Antibody Fv design against neuroendocrine convertase 2

Target, the P/Homo B domain of rat neuroendocrine convertase 2: TVPERFHCVGGSVQNPEKIPPTGKLVLTLQTNACEGKENFVRYLEHVQAVITVNATRRGDLNINMTSPMGTKSILLSRRPRDDDSKVGFDKWPFMTTHTWGEDARGTWTLELGFVGSAPQKGLLKEWTLMLHGTQSA

Starting Fv, with heavy (HC) and light (LC) chains each numbered sequentially: VH: QVQLQESGPGLVKPSQTLSLTCSFSGFSLSSPLLLFGWIRQPSGKGLEWLAHIAYDDDKNYNPSLKSRLTISKDTSKNQVSLKITSVTAADTAVYFCARLRRYSLRIDSWGQGTLVTVSS VL: DIQMTQSTSSLSASVGDRVTITCRASQSIDKDLNWYQQKPGKAVKLLIYWSDILQSGVPSRFSGSGSGTDYTLTISSLQQEDFATYFCQQAEELPLTFGQGTKLEIK

This is the structural model for those sequences.
């Protein structure tokens, strides 16, 4: 039989944080992956980081996410030709399957920074963790 | 819920050291995204930032007062303290403790303030 | 140090009025500008940050605008509870500095 699929809102960061012009902004979320509810995600299939961010040059953004088991996913690499400096991302569902089969419970880490020769400003307004997977292997 | 409560002496004599303590509740002093600090307001005047401290003891002081200021924290008590040495009448003010976002430096929570008067 | 100037120290207005409060920085602060509301006996309240982003729980009649050195706070239809002193603060660099305040009084 094919296992039933579930999805869980794993958590959300709601206080906006400035992305420093050098280095990176590091955020964490703790989640129990909806354990104790009907939509508990025991075995991950894919994960979305739903992100709202303003940036002076969004093409210079670099975004990485690390799972509780230590799997690092590149959600966004530098895009030199994306020069819309006043439009960031609005509830953009960056996705990874790099965590397939993992236990999602624990600490998720998001890292945002600017890469490039010119200083940039940015404000991370939202990070929502969306977990998709099964309760059976 | 976030609460910030100042505690101070009320009255201090000139040349003495002013000591203030802020007790925080509803969040951890160990958050890497927060700063904890002090702002004062002399009577009928504007606000003046004094100092702030991060979870890892990174500290910043207003340069105009730096030689007289010491900020410290006690994570186990969820408290932040400020000392101002060699006070004068110019240090008479309402003192506010504050929570700031570390990178944006906006003050998202303020205490109610405590009046400190420097008088002989 | 960046000096913040609020050229108007006091404004008189009536309930329902549109009110604009200005703030000027001595150098460009590139939208790193926050607005606060202070009432006697109450904790100071953050209204606007990053020049134009409304803090959670603040009524939508408050708005901010500006860039470079010149910034404004607007109250679109003044309410009884809005009579207070308003301060701007730059967050571009340390030391953090505030405007002198603009007191909004009942006409």
């Amino acid at each position: 039989t094919v296992p039933e699929r579930f999805h869980c809102v794993g958590g959300s960061v709601q206080n906006p944080e400035k992305i420093p012009p050098t280095g990176k902004l590091v955020l964490t979320l703790q989640t129990n992956a909806c354990e104790g509810k009907e939509n508990f995600v025991r075995y991950l299939e894919h994960v979305q980081a739903v992100i709202t961010v303003n940036a002076t040059r969004r093409g210079d953004l670099n975004i990485n996410m690390t799972s509780p088991m230590g799997t690092k996913s590149i959600l966004l690499s530098r895009r030199p030709r994306d020069d819309d400096s006043k439009v960031g991302f609005d509830k953009w569902p960056f996705m990874t399957t790099h965590t397939w089969g993992e236990d999602a419970r624990g600490t998720w880490t998001l890292e945002l920074g600017f890469v490039g020769s010119a200083p940039q400003k940015g404000l991370l307004k939202e990070w929502t963790l969306m977990l998709h997977g099964t309760q059976s292997a | 819920q976030v609460q910030l409560q100042e505690s101070g002496p009320g009255l201090v004599k000139p040349s003495q050291t002013l000591s203030l303590t802020c007790s925080f509740s509803g969040f951890s002093l160990s958050s890497p995204l927060l700063l904890f600090g002090w702002i004062r307001q002399p009577s009928g005047k504007g606000l003046e930032w004094l100092a702030h401290i991060a979870y890892d003891d990174d500290k910043n002081y207003n340069p105009s007062l730096k030689s007289r200021l010491t900020i410290s924290k006690d994570t186990s008590k969820n408290q932040v303290s400020l000392k101002i040495t060699s006070v004068t009448a110019a240090d008479t003010a309402v003192y506010f403790c504050a929570r700031l976002r570390r990178y944006s430096l906006r003050i998202d929570s303020w205490g109610q303030g405590t009046l400190v008067t420097v008088s002989s | 140090d960046i000096q913040m100037t609020q050229s108007t120290s006091s404004l008189s207005a009536s309930v329902g009025d549109r009110v604009t409060i200005t703030c000027r920085a001595s150098q460009s602060i590139d939208k790193d500008l926050n607005w606060y509301q202070q009432k006697p006996g109450k904790a100071v309240k953050l209204l606007i940050y990053w020049s134009d982003i409304l803090q959670s729980g603040v009524p939508s009649r408050f708005s901010g605008s500006g860039s470079g050195t010149d910034y404004t706070l607007t109250i679109s239809s003044l309410q009884q509870e809005d009579f207070a002193t308003y301060f701007c603060q730059q967050a571009e660099e340390l030391p953090l500095t505030f405007g002198q305040g603009t007191k909004l009084e009942i006409k």

All structures and binding outcomes here are computed predictions, not measurements.

Step 1. The starting Fv, which is the first template, receives HC Leu35 to Gly and HC Tyr103 to His. Leu35 has no consistent target contact, while Tyr103 rests against target Lys18, Pro20 and Leu25. The variant scores level with the template, which stays unchanged. His103 keeps Lys18 and Pro20 but not Leu25, so a smaller ring may suffice.

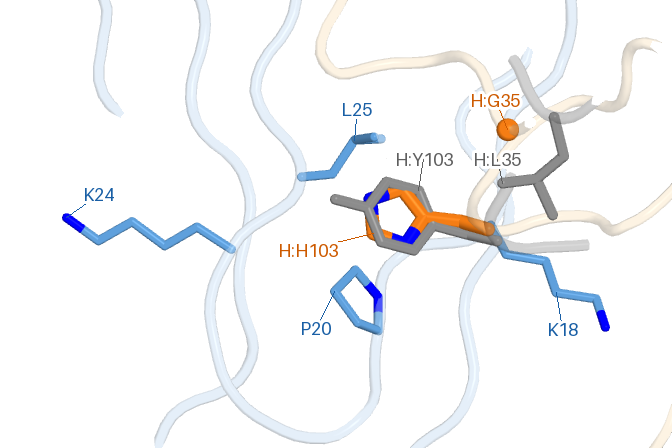
HC Tyr103 to His and HC Leu35 to Gly, with old side chains gray, new ones orange, and target Lys18, Pro20, Lys24 and Leu25 blue. The close-ups each come from a single predicted structure, whose polar contacts are dashed; some don't hold up in repeat predictions, and the text doesn't count them.

Step 2. LC Ile53 to Phe enlarges a residue that only grazes target Asn54 and Leu123. It probably scores below the template and is dropped. The ring lies against Asn54, Leu123 and Lys125 of the target, but this added contact does not explain the result.

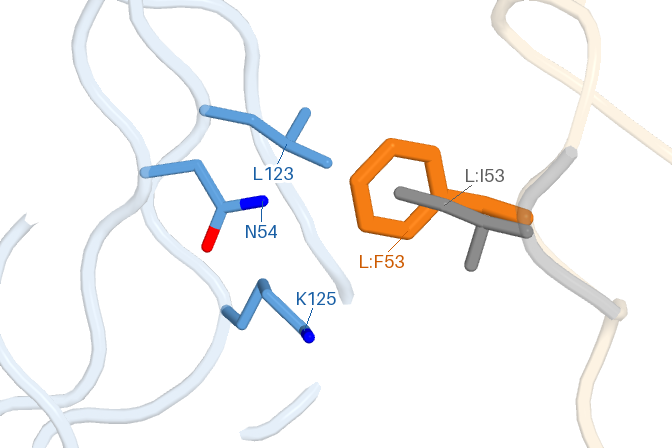
LC Ile53 to Phe, with target Asn54, Leu123 and Lys125.

Step 3. LC Asp32 to Trp accompanies LC Glu92 to Asp. Asp32 forms salt bridges with target Lys18 and Lys121, and Glu92 with Lys121. The pair scores far below the template, and the Fv cannot be placed reliably. Removing one acid and shortening the other plausibly leaves the lysines poorly paired.

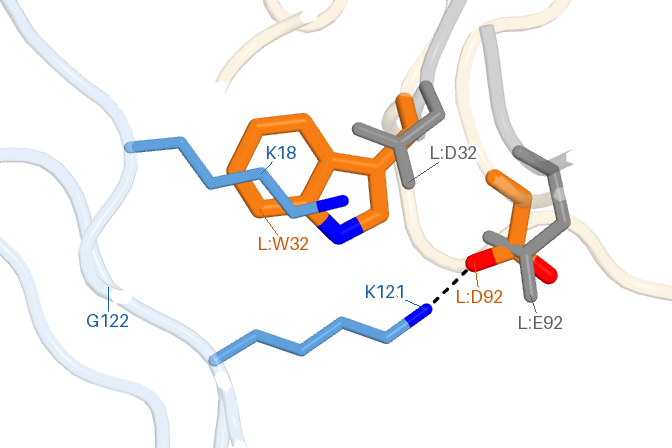
LC Asp32 to Trp and LC Glu92 to Asp, with target Lys18, Lys121 and Gly122.

Step 4. HC Tyr103 to Glu replaces the ring on target Lys18, Pro20 and Leu25, and LC Asp32 to Tyr replaces the acid bridging target Lys18 and Lys121. This scores far below the template. The binding mode is uncertain, and the lost ring, the lost salt bridges or both could be responsible.

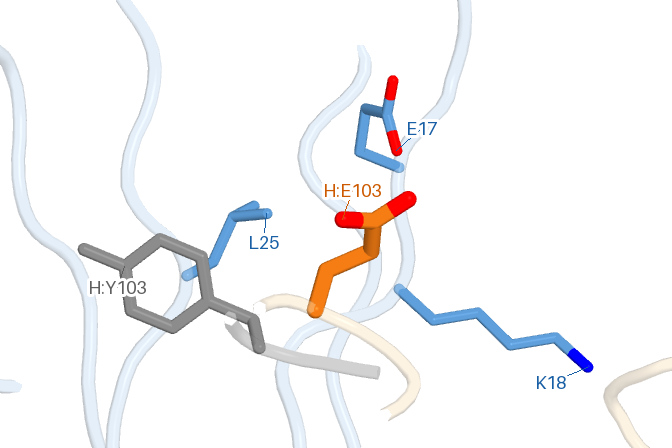
HC Tyr103 to Glu, with the old binder laid onto the new pose near target Glu17, Lys18 and Leu25.

Step 5. HC Arg102 to Tyr changes a CDR-H3 residue with no lasting target contact. It scores above the template and is carried forward. Tyr102 also stays clear of the target, but HC Tyr103 gains a hydrogen bond to the backbone of target Val26, while HC Leu33 loses contact with target Glu17. The benefit may come indirectly, through the shape of the loop.

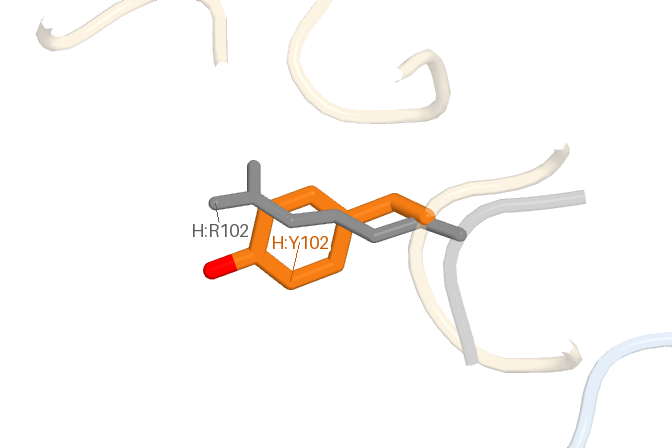
HC Arg102 to Tyr, with no target residue near enough to draw.

Step 6. HC Tyr103 to His is paired with LC Ile29 to Val. Tyr103 touches target Lys18, Pro20, Leu25 and Val26, and the Ile29 backbone hydrogen-bonds to target Lys121. Scoring about the same as the template, the pair is not kept. His103 retains only Lys18 and Pro20, and Val29 just brushes Lys121. Gains elsewhere, including a salt bridge from LC Asp30 to that lysine, may compensate.

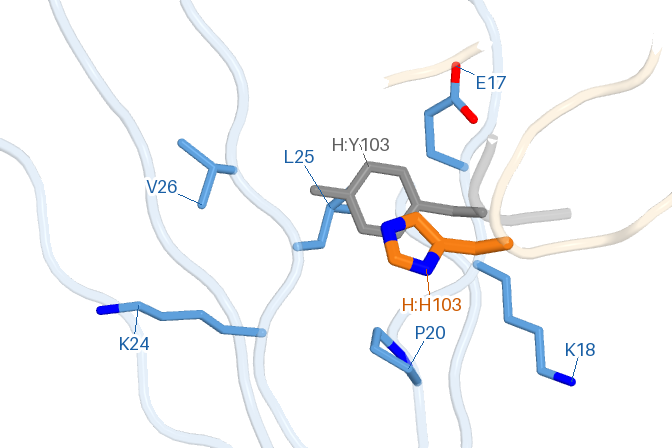
HC Tyr103 to His, with target Glu17, Lys18, Pro20, Lys24, Leu25 and Val26.

Step 7. HC Leu33 to Phe enlarges a side chain resting on target Leu27, and LC Glu92 to Gln neutralizes a salt-bridge partner of target Lys121. Together they score far below the template. No dependable complex emerges, possibly because the ring crowds Leu27 or because an amide cannot offset the lysine's charge.

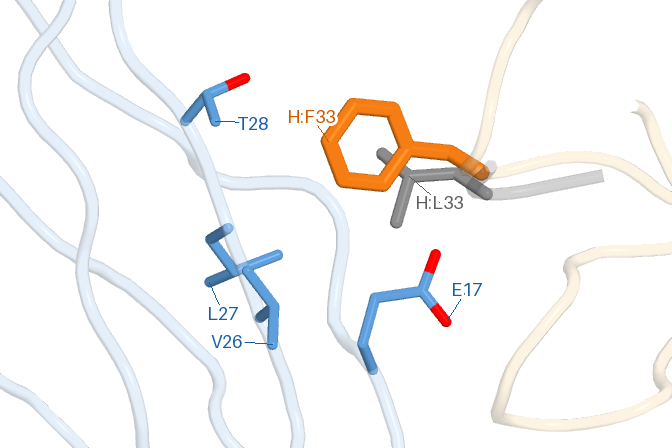
HC Leu33 to Phe, with target Glu17, Val26, Leu27 and Thr28.

Step 8. HC Tyr103 to His, made alone, alters the residue touching target Lys18, Pro20, Leu25 and Val26. It scores on a par with the template, which keeps Tyr. His103 still meets Lys18, Pro20 and Leu25 without the hydrogen bond to Val26, suggesting that the ring matters more than the hydroxyl.

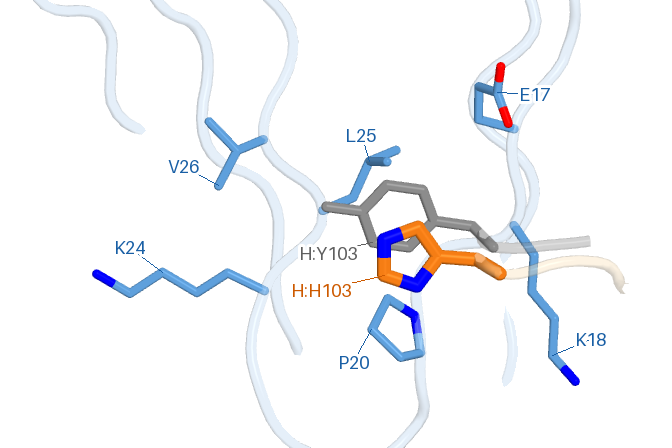
HC Tyr103 to His, among target Glu17, Lys18, Pro20, Lys24, Leu25 and Val26.

Step 9. The substitutions are HC Ser31 to Asp and LC Asp32 to Glu. Ser31 has no regular target contact, and Asp32 pairs with target Lys18 in this template. The variant scores below the template and is set aside. Glu32 bridges target Lys18 and Lys121, but hydrogen bonds from HC Tyr103 to target Val26 and from LC Ile29 to Lys121 disappear. The longer acid may shift the fit, though its effect is not isolated.

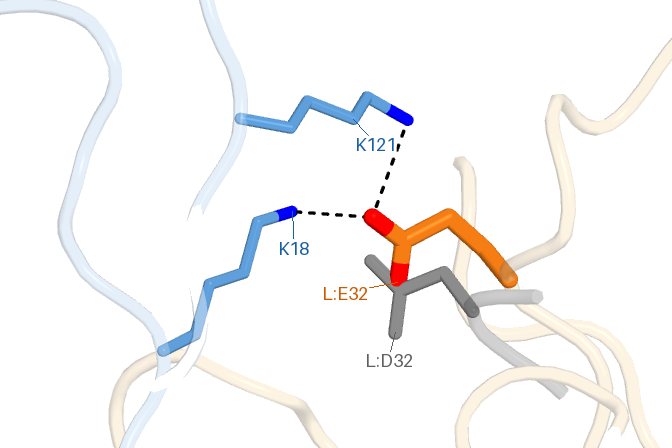
LC Asp32 to Glu, with target Lys18 and Lys121.

Step 10. HC Pro32 to Thr changes a CDR-H1 residue that does not consistently touch the target. It scores level with the template and is not adopted. Thr32 finds no partner either, so proline's rigidity seems unimportant here.

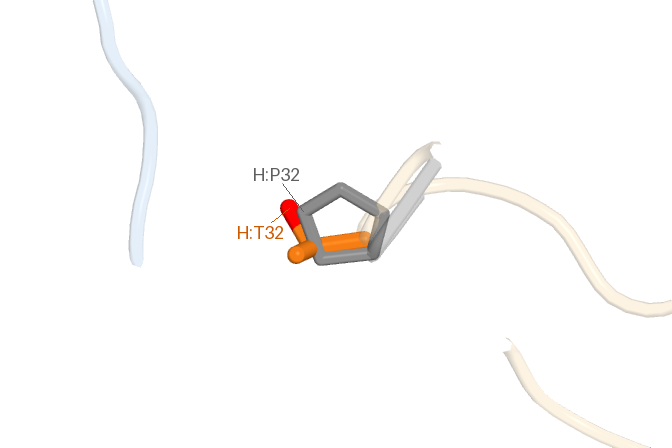
HC Pro32 to Thr, with no target residue near enough to draw.

Step 11. HC Arg106 to Trp comes with LC Trp50 to Glu. Arg106 hydrogen-bonds to Asn15 and the Pro16 backbone of the target, while Trp50 lies across target Lys18, Lys121 and Leu123. The result scores far below the template, with no reliable placement. Losing arginine's hydrogen-bond donors or the broad indole surface at LC 50 could each account for this.

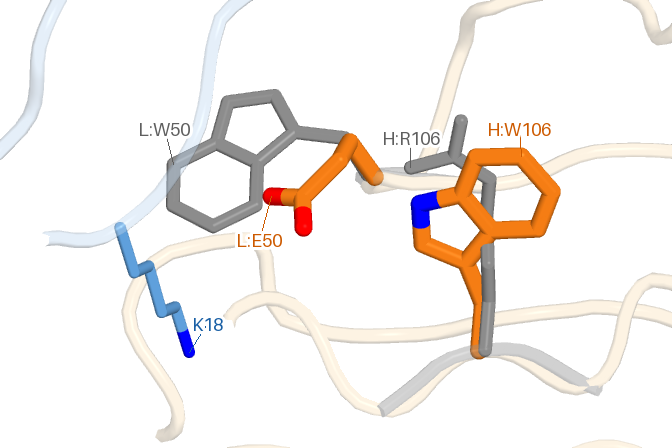
LC Trp50 to Glu and HC Arg106 to Trp, with the old binder laid onto the new pose near target Lys18.

Step 12. HC Tyr103 to Met and LC Tyr49 to Met exchange rings for flexible chains. Tyr103 contacts target Lys18, Pro20, Leu25 and Val26, and the framework residue Tyr49 sits against target Pro16. The design scores far below the template. Met49 still touches Pro16, while Met103 touches Pro20 and makes a backbone hydrogen bond with Lys18. HC Leu33 leaves target Leu27, and LC Ile29 and Asp30 lose their backbone bonds to target Lys121. One or both rings may help seat the wider interface.

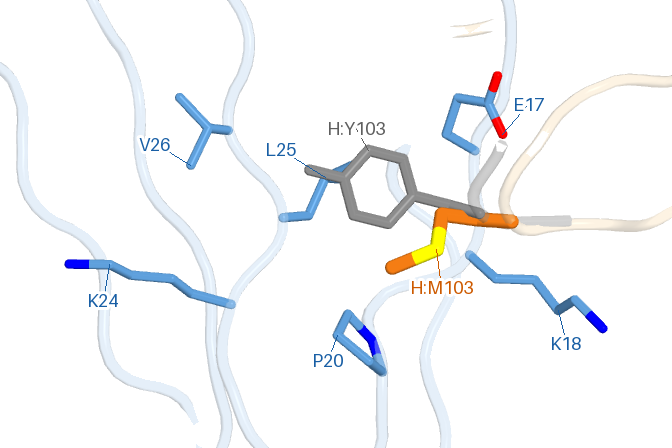
HC Tyr103 to Met, with target Glu17, Lys18, Pro20, Lys24, Leu25 and Val26.

Step 13. HC Leu33 to Met alters the contact with target Leu27, and HC Arg106 to Leu replaces the hydrogen-bond partner of target Asn15 and Pro16. These score far below the template, and the complex is too uncertain to read. Leucine's side chain cannot donate hydrogen bonds, which is a likely cause, although Met33 may contribute.

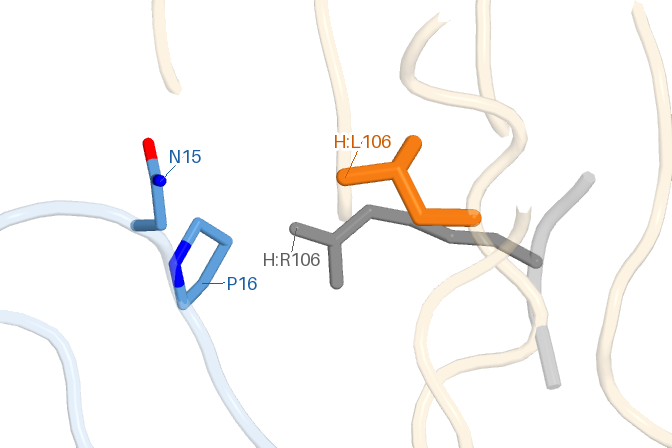
HC Arg106 to Leu, with target Asn15 and Pro16.

Step 14. HC Ser31 to Asp is combined with LC Ile29 to Val. Ser31 lacks a stable target contact, and Ile29 bonds to target Lys121 through its backbone. The pair scores slightly above the template and replaces it. Val29 keeps that bond and Asp31 gains no partner, leaving the small improvement unexplained. Since Asp31 is tolerated here, LC Glu32 looks the likelier cause of the drop in step 9.

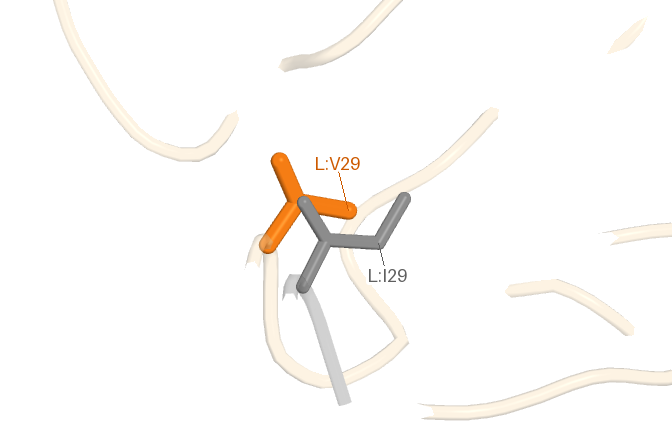
LC Ile29 to Val, with no target residue near enough to draw.

Step 15. HC Tyr103 to His is joined by LC Ser51 to Ala. Tyr103 meets target Lys18, Pro20, Leu25 and Val26, while Ser51 makes no persistent target contact. This variant scores above the template, and both substitutions are kept. His103 rests on Lys18 and Pro20. Ala51 stays off the target, but nearby LC Trp50 gains contact with target Gly122, and LC Ile53 with target Leu123. Because His103 alone makes little difference in step 8, Ala51 may help by settling CDR-L2, though it is not tested separately.

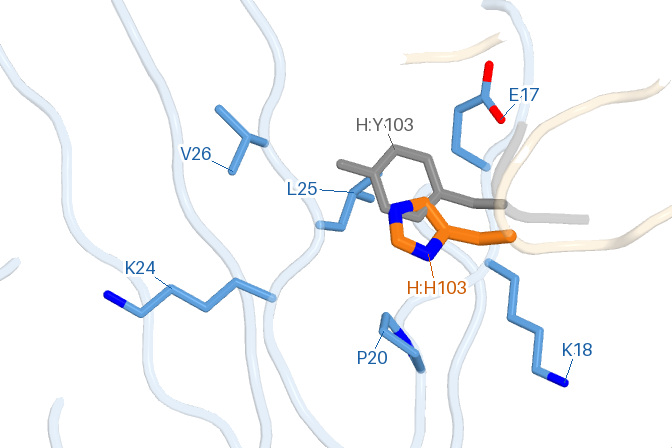
HC Tyr103 to His, beside target Glu17, Lys18, Pro20, Lys24, Leu25 and Val26.

Step 16. HC His103 to Asp puts an acid where a ring touches target Lys18 and Pro20. It scores far below the template, and no trustworthy pose results. Although the lysine offers an opposite charge, this site seems to need a flat packing surface, and nearby target Glu17 may repel an acid.

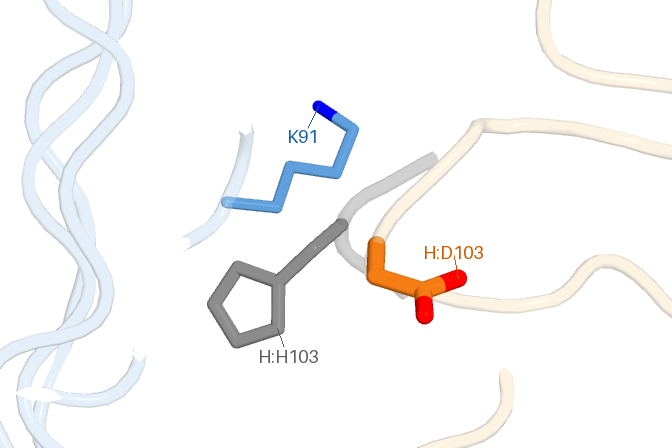
HC His103 to Asp, with the old binder laid onto the new pose near target Lys91.

Step 17. HC Arg101 to His and HC Arg106 to Leu change the residues that, respectively, form a salt bridge with target Glu17 and hydrogen-bond to target Asn15 and Pro16. The variant scores far below the template. Its placement is unresolved, plausibly because CDR-H3 loses its polar anchors on this stretch.

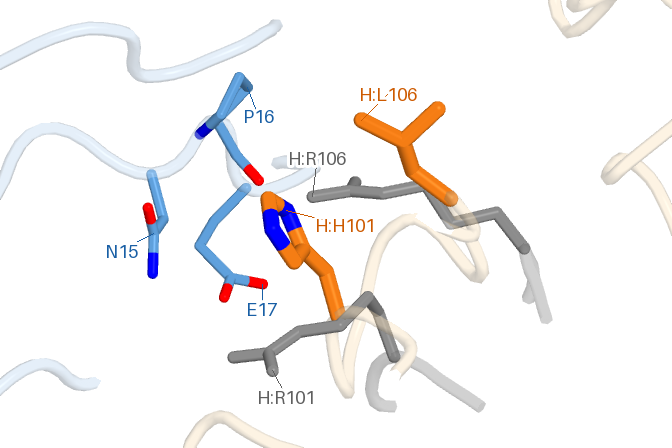
HC Arg101 to His and HC Arg106 to Leu, with target Asn15, Pro16 and Glu17.

The best design is the template from step 15. It carries HC Ser31 to Asp, Arg102 to Tyr and Tyr103 to His, plus LC Ile29 to Val and Ser51 to Ala. It scores far above the starting Fv, and its interface is predicted with confidence.

Final sequence: VH: QVQLQESGPGLVKPSQTLSLTCSFSGFSLSDPLLLFGWIRQPSGKGLEWLAHIAYDDDKNYNPSLKSRLTISKDTSKNQVSLKITSVTAADTAVYFCARLRYHSLRIDSWGQGTLVTVSS VL: DIQMTQSTSSLSASVGDRVTITCRASQSVDKDLNWYQQKPGKAVKLLIYWADILQSGVPSRFSGSGSGTDYTLTISSLQQEDFATYFCQQAEELPLTFGQGTKLEIK

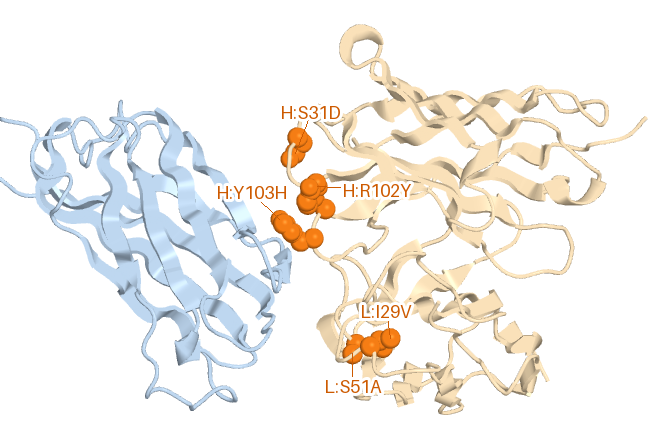
The final complex, with the target pale blue, the binder pale orange and side chains that differ from the start as orange spheres.

Against this target, the predictions favor matched charges with aromatic packing between them. Acids at LC 32 and 92, preferably Asp and Glu respectively, meet target Lys121, with LC 32 also reaching target Lys18. The LC Asp30 backbone bonds to Lys121 too, and LC Trp50 covers both lysines along with target Gly122 and Leu123. HC Arg101 pairs with target Glu17, and HC Arg106 donates hydrogen bonds to target Asn15 and Pro16. HC 103 suits a ring, His or Tyr, against target Lys18 and Pro20. HC Leu33, LC Tyr49 and LC Ile53 add packing against target Leu27, Pro16 and Leu123, respectively.

The clearest thing to avoid is Asp at HC 103, and Phe at LC 53 is probably unhelpful. Replacing the contacting arginines, acids or rings with different chemistry also goes with much weaker predicted binding, though mostly in paired substitutions whose effects cannot be separated. The predictions favor preserving these anchors and adjusting neighboring loop positions, as with Tyr at HC 102.